Researcher: The surface this minibinder covers on ribosomal protein bL17 is mostly strands, with hydrophobic side chains among basic ones and a helix alongside.

The target is: MKTFAGRKLGRPTASRMMMLRNLATSLLQHEKIITTLPRAKELSRYAEKIITAAKGEVPVTARREVSGKVLNRDVQKKLFEVLVPRYSARSGGYTQIVRTGFRTGDSAPMALIRLIP

The starting binder is: SEAAMEAEQRRIVIGVVEVTRRKYEADPNRELEERYRVLAEHFGDEPAIRPALERARKTIEEKRGQ

Backbone model:
Amino acid sequence: MKTFAGRKLGRPTASRMMMLRNLATSLLQHEKIITTLPRAKELSRYAEKIITAAKGEVPVTARREVSGKVLNRDVQKKLFEVLVPRYSARSGGYTQIVRTGFRTGDSAPMALIRLIP
Amino acid sequence: SEAAMEAEQRRIVIGVVEVTRRKYEADPNRELEERYRVLAEHFGDEPAIRPALERARKTIEEKRGQ
């Protein structure tokens, strides 16, 4: 069933994608979140892809691509009705990452990622 | 779940603020002041996070007075 690329560890890849979808939905909803620095960098790329897809000229295609990535209907609505218009004249760079310190335990480097106003 | 994600976010922010406070208390420096400033700017209006930010602010003020 699982592909060779997904091998017996496909769970880590599926789990990572689930995490990215949850983080992206939260970022679009609240417009700022805090996470580890590596995760913020990955989220930035993922969230900017979502916004770019939502800006697509073919509405049915844009809606289809977004529906699998944004897990909340109200957030999907905000994306198309608020965020796409906000970024209509901007070609990328919809997010900003700022280092915010370290978390307890393992001292992982943390960052704030936010949508550009 | 969405609610669980939001609660986790608040917990993480509170923890980062507290680590920043403790590090500043041990070794005051401008980088830690800047990190506090960023956290306070973006989370200062959230009731659940404000107490941690207040404790950090007080620590910064106390160390500046030394």

Modeller: Structures and changes in binding here are all predictions, not measurements. Each step mutates the parent sequence, the best design so far.

Researcher: What do M5V, V16H and R35T do together?

Modeller: They give a predicted loss, with no reliable pose. In the parent, M5 touches target N22, V16 sits against target I34, T100, R103 and M110, and R35 meets target T100 and G101. Polar histidine may suit that partly hydrophobic patch poorly, but no mutation is isolated.

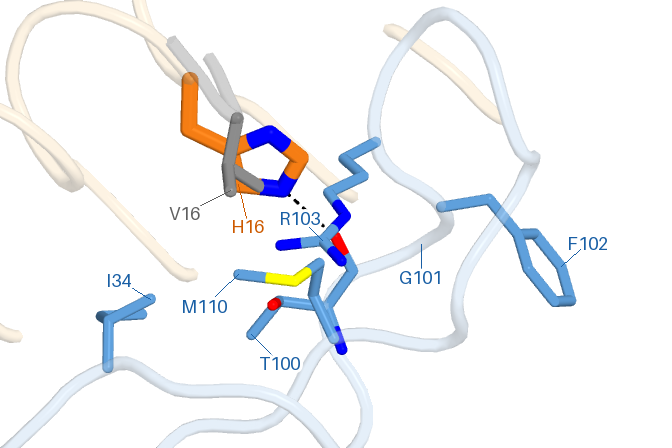
V16H, with the old side chain gray, the new one orange, and target residues including I34, T100 and M110 blue. The close-ups each come from a single predicted structure, whose polar contacts are dashed; the discussion ignores those that don't recur across predictions.

Researcher: And V19A, in the first helix?

Modeller: A predicted loss. Valine rests on target F102, R103 and T104, whereas alanine only grazes F102 and T104, probably too short to cover them.

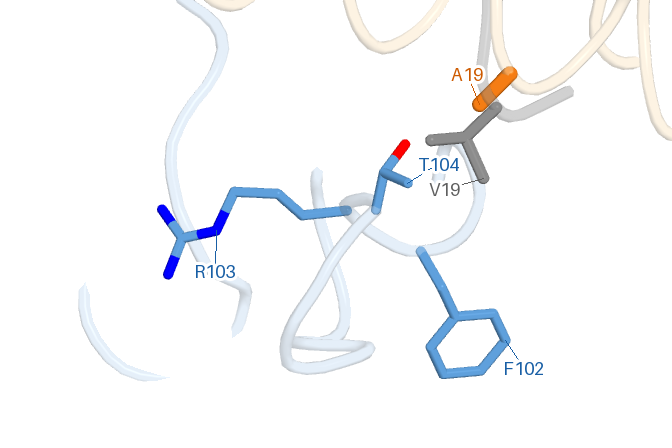
V19A beside target F102, R103 and T104.

Researcher: What about Q9R, earlier in that helix?

Modeller: This too is a predicted loss. Glutamine hydrogen-bonds to the backbone of target I34. Arginine bonds to target H30 instead, which apparently does not make up for leaving the strand.

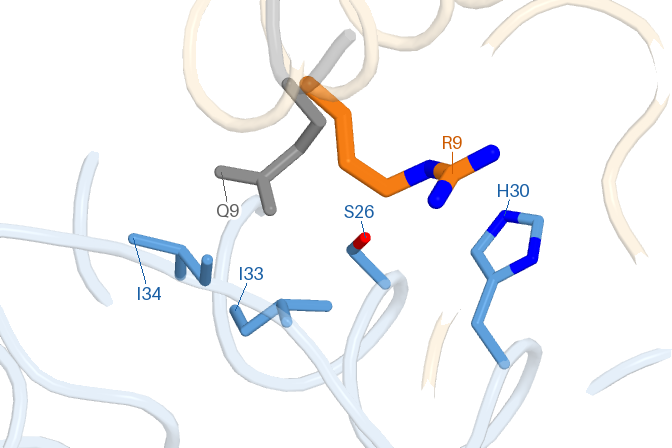
Q9R with target H30, I33 and I34.

Researcher: Suppose E2Q, Q9K and V19N are combined?

Modeller: The predicted loss is large, and the binder's placement uncertain. Hydrogen bonds to target Q29 and I34 and packing around target F102 are all at stake, so the cause cannot be assigned.

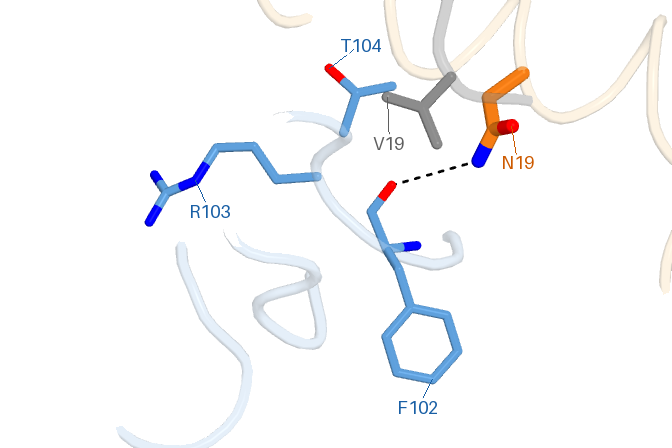
V19N near target F102, R103 and T104.

Researcher: How does Q9F fare?

Modeller: It brings a large predicted loss, without a dependable pose. A phenyl ring cannot replace glutamine's hydrogen bond to the target I34 backbone, the same bond arginine gives up.

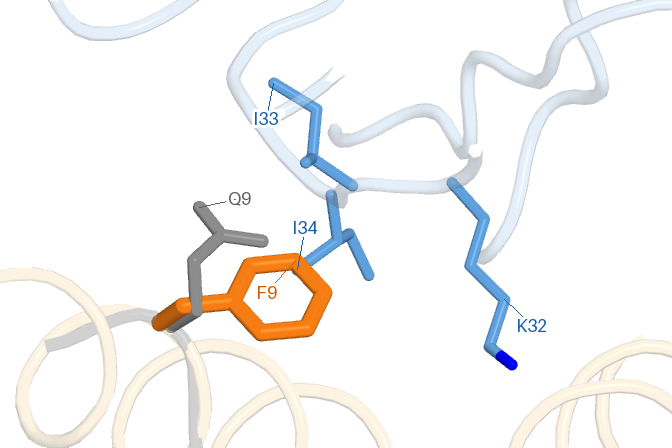
Q9F laid onto the parent's pose, with target K32, I33 and I34.

Researcher: What follows from T20V, in the first helix?

Modeller: A predicted gain, so it enters the parent sequence. Threonine brushes target T100, and valine brushes T100 and G101. Elsewhere, binder E46 gains a salt bridge to target K32, while Q9 and V16 lose some packing. Replacing a hydroxyl with a methyl may favor the helix, but these faint contacts explain little.

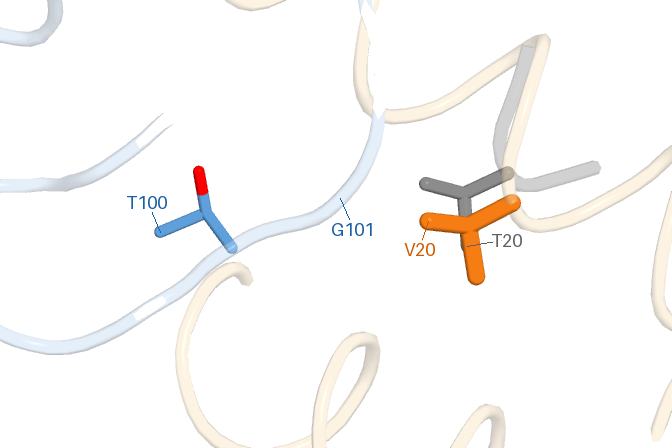
T20V beside target T100 and G101.

Researcher: And R35F, in the second helix?

Modeller: That is a predicted gain, also carried forward. Arginine puts a positive charge near target R99. Phenylalanine lies along target R99 through F102, and binder E31 now forms a salt bridge with R99. Both reduced repulsion and broader packing plausibly help.

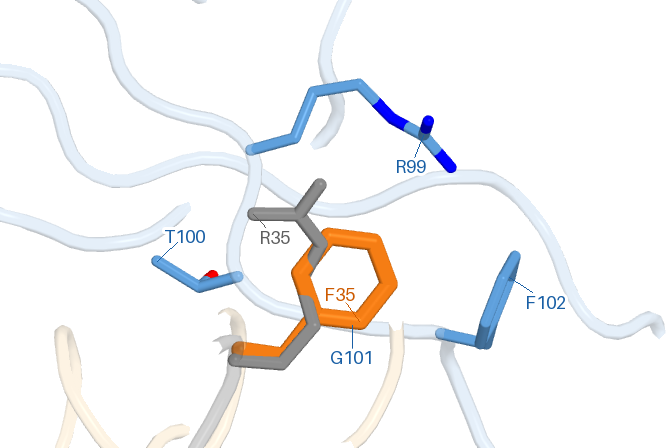
R35F with target R99, T100, G101 and F102.

Researcher: What does V19S do?

Modeller: Predicted binding is about unchanged, and the parent keeps valine. Serine trades packing against target F102 and T104 for a hydrogen bond to the F102 backbone, a possible compensation that alanine lacks. Binder K23 also gains a bond to target S107.

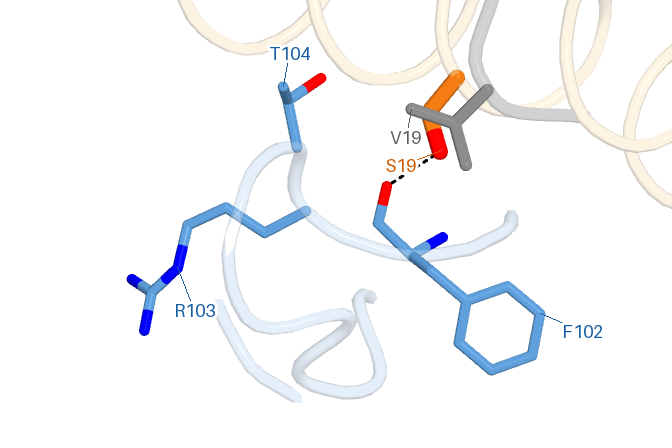
V19S beside target F102, R103 and T104.

Researcher: How about V38H, in the second helix?

Modeller: A large loss is predicted, with no trustworthy pose. Valine fits against target V98 and T100, where histidine may be too bulky or polar.

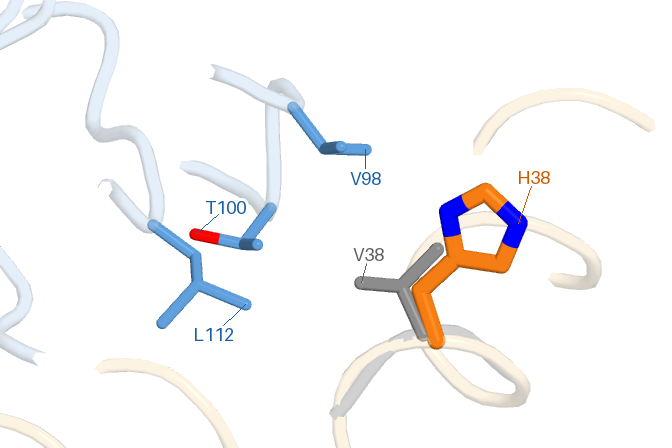
V38H laid onto the parent's pose, with target V98, T100 and L112.

Researcher: What happens with E2Q, K23R and K58R?

Modeller: Together they produce a large predicted loss and an unsettled pose. In the parent, E2 hydrogen-bonds to target Q29, K23 leans on target F102, and K58, in the third helix, has no consistent target contact. The contacts do not explain why such conservative mutations cost so much.

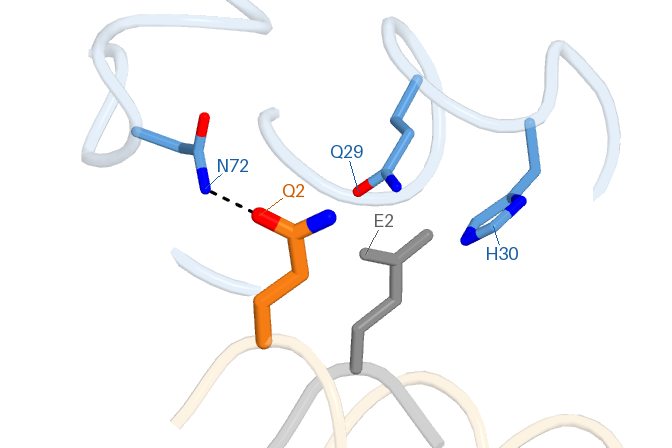
E2Q with target Q29, H30 and N72.

Researcher: And E2Q alone?

Modeller: The prediction is essentially level, so the parent stays. Glutamine keeps the hydrogen bond to target Q29 and adds one to target N72. The charge seems dispensable, and the previous loss presumably involves the other mutations or their combination.

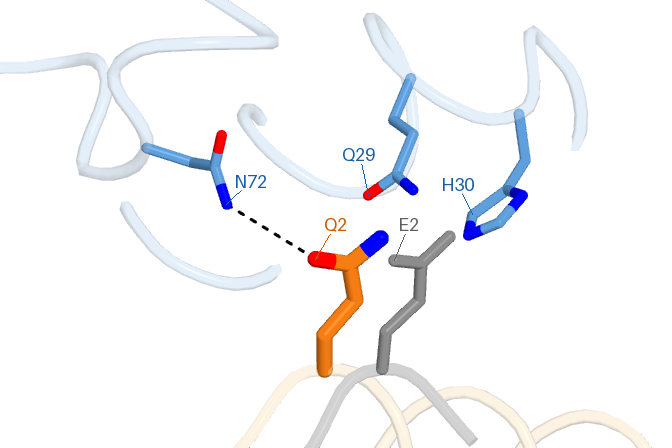
E2Q beside target Q29, H30 and N72.

Researcher: What comes of F35V?

Modeller: A large predicted loss, leaving the binding arrangement unclear. Valine is hydrophobic but probably too small to span target R99 through F102 as the ring does.

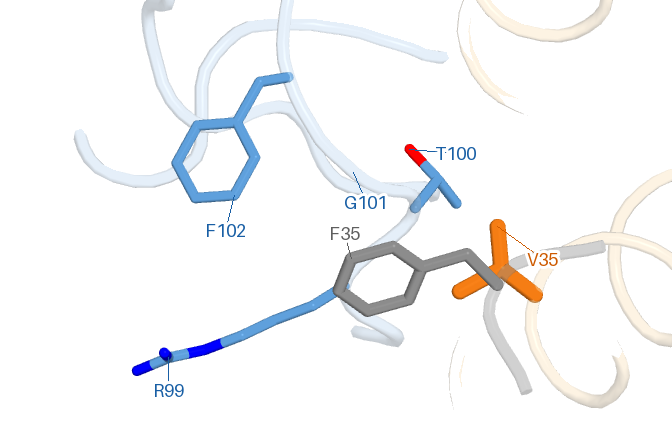
F35V with target R99, T100, G101 and F102.

Researcher: What about V20L?

Modeller: It makes little predicted difference, and valine remains. Leucine loses the light touch on target T100 and G101, suggesting that this position benefits from nonpolar character more than from direct contact.

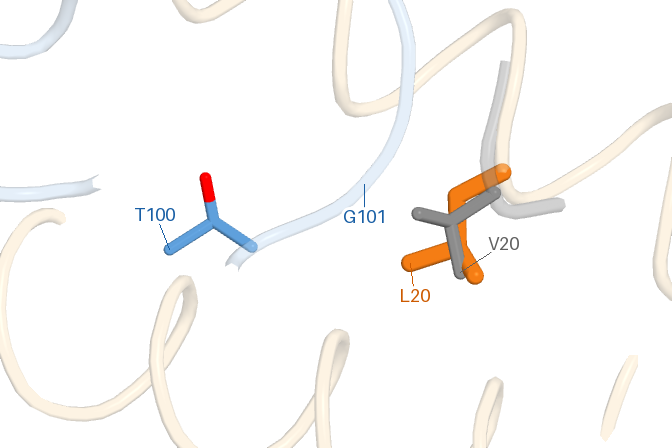
V20L near target T100 and G101.

Researcher: How do V19D, V38I and F43Y fare together?

Modeller: The step ends in a large predicted loss, with no reliable placement. In the parent, V19 meets target F102 and T104, V38 meets target V98 and T100, and F43 meets target K32 and L112. The added charge, bulk or hydroxyl could each disturb that packing.

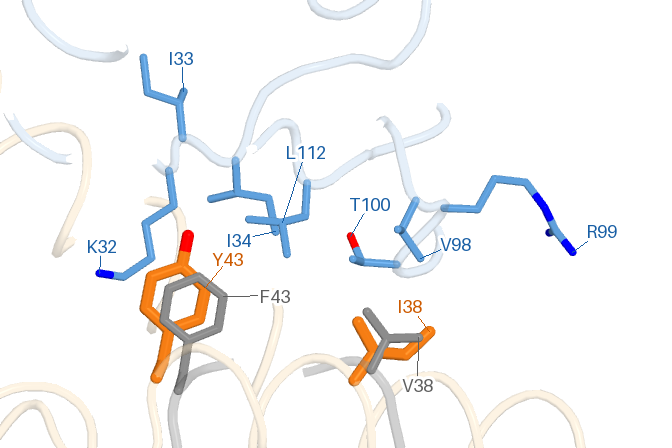
F43Y and V38I with target residues including K32, V98, T100 and L112.

Researcher: And M5Q, V19S and K23R, all in the first helix?

Modeller: They yield a predicted gain, and all three join the parent sequence. Position 5 stays marginal, grazing target N22 instead of S26. S19 exchanges valine's packing for a hydrogen bond to the target F102 backbone. R23 keeps lysine's contact with F102 and bonds to target S107. V19S alone is neutral and already lets lysine reach S107, so no single mutation or bond earns the credit.

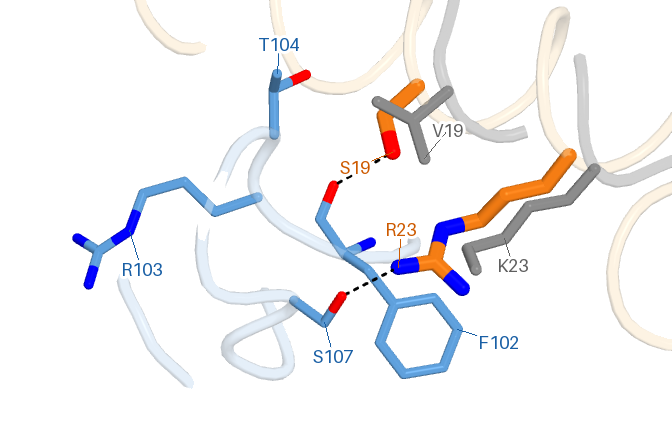
V19S and K23R with target F102, R103, T104 and S107.

Researcher: What does F35R do in this background?

Modeller: The reversal causes a large predicted loss. Packing shrinks to target T100, positive charge returns beside target R99, and binder E31 loses its salt bridge there. This supports the earlier reading of R35F.

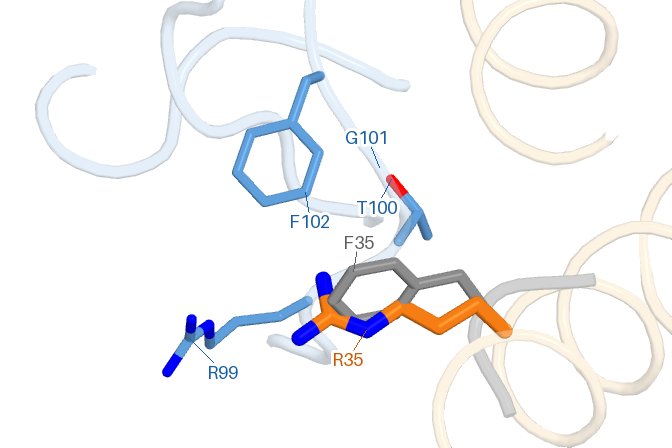
F35R with target R99, T100, G101 and F102.

Researcher: And I12F, in the first helix?

Modeller: Here the predicted loss is large and the pose doubtful. Isoleucine nestles against target I34, where a rigid ring may not fit.

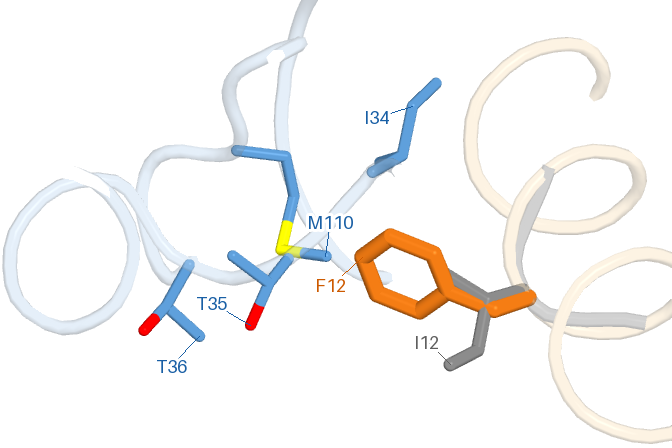
I12F laid onto the parent's pose, with target I34, T35, T36 and M110.

Researcher: Which design is best overall?

Modeller: The one carrying M5Q, V19S, T20V, K23R and R35F, a large predicted gain over the start, with a confidently modelled interface.

Its sequence is: SEAAQEAEQRRIVIGVVESVRRRYEADPNRELEEFYRVLAEHFGDEPAIRPALERARKTIEEKRGQ

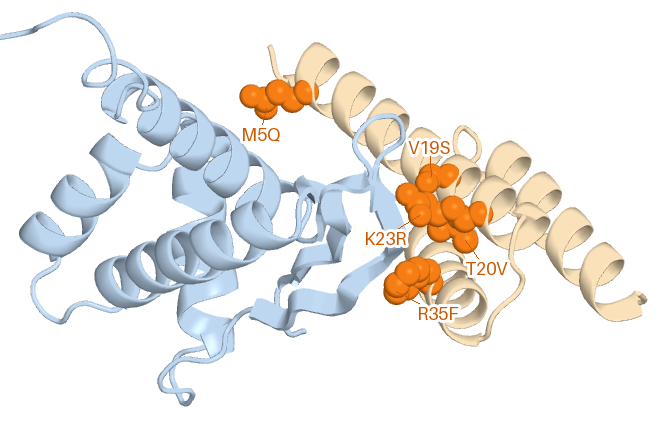
The final complex, with the target pale blue, the binder pale orange and the mutated side chains as orange spheres.

Researcher: What does this target want from a binder?

Modeller: The predictions favor a hydrophobic center: binder I12 and V13 on target I34, V16 on target M110, V38 and L39 around target T100, and H42 and F43 on target L112. They also favor an aromatic ring at binder position 35, lying along target R99 through F102, and a nonpolar residue at 20.

Around that center, the preferred design is polar. Binder Q9 and S19 bond to the target backbone at I34 and F102, E6 and R23 bond to target H30 and S107, and E31 and E46 pair with target R99 and K32.

The predictions disfavor arginine or valine at binder position 35, arginine or phenylalanine at 9, alanine at 19, and the rings tried at 12 and 38, where compact aliphatic side chains appear to fit better.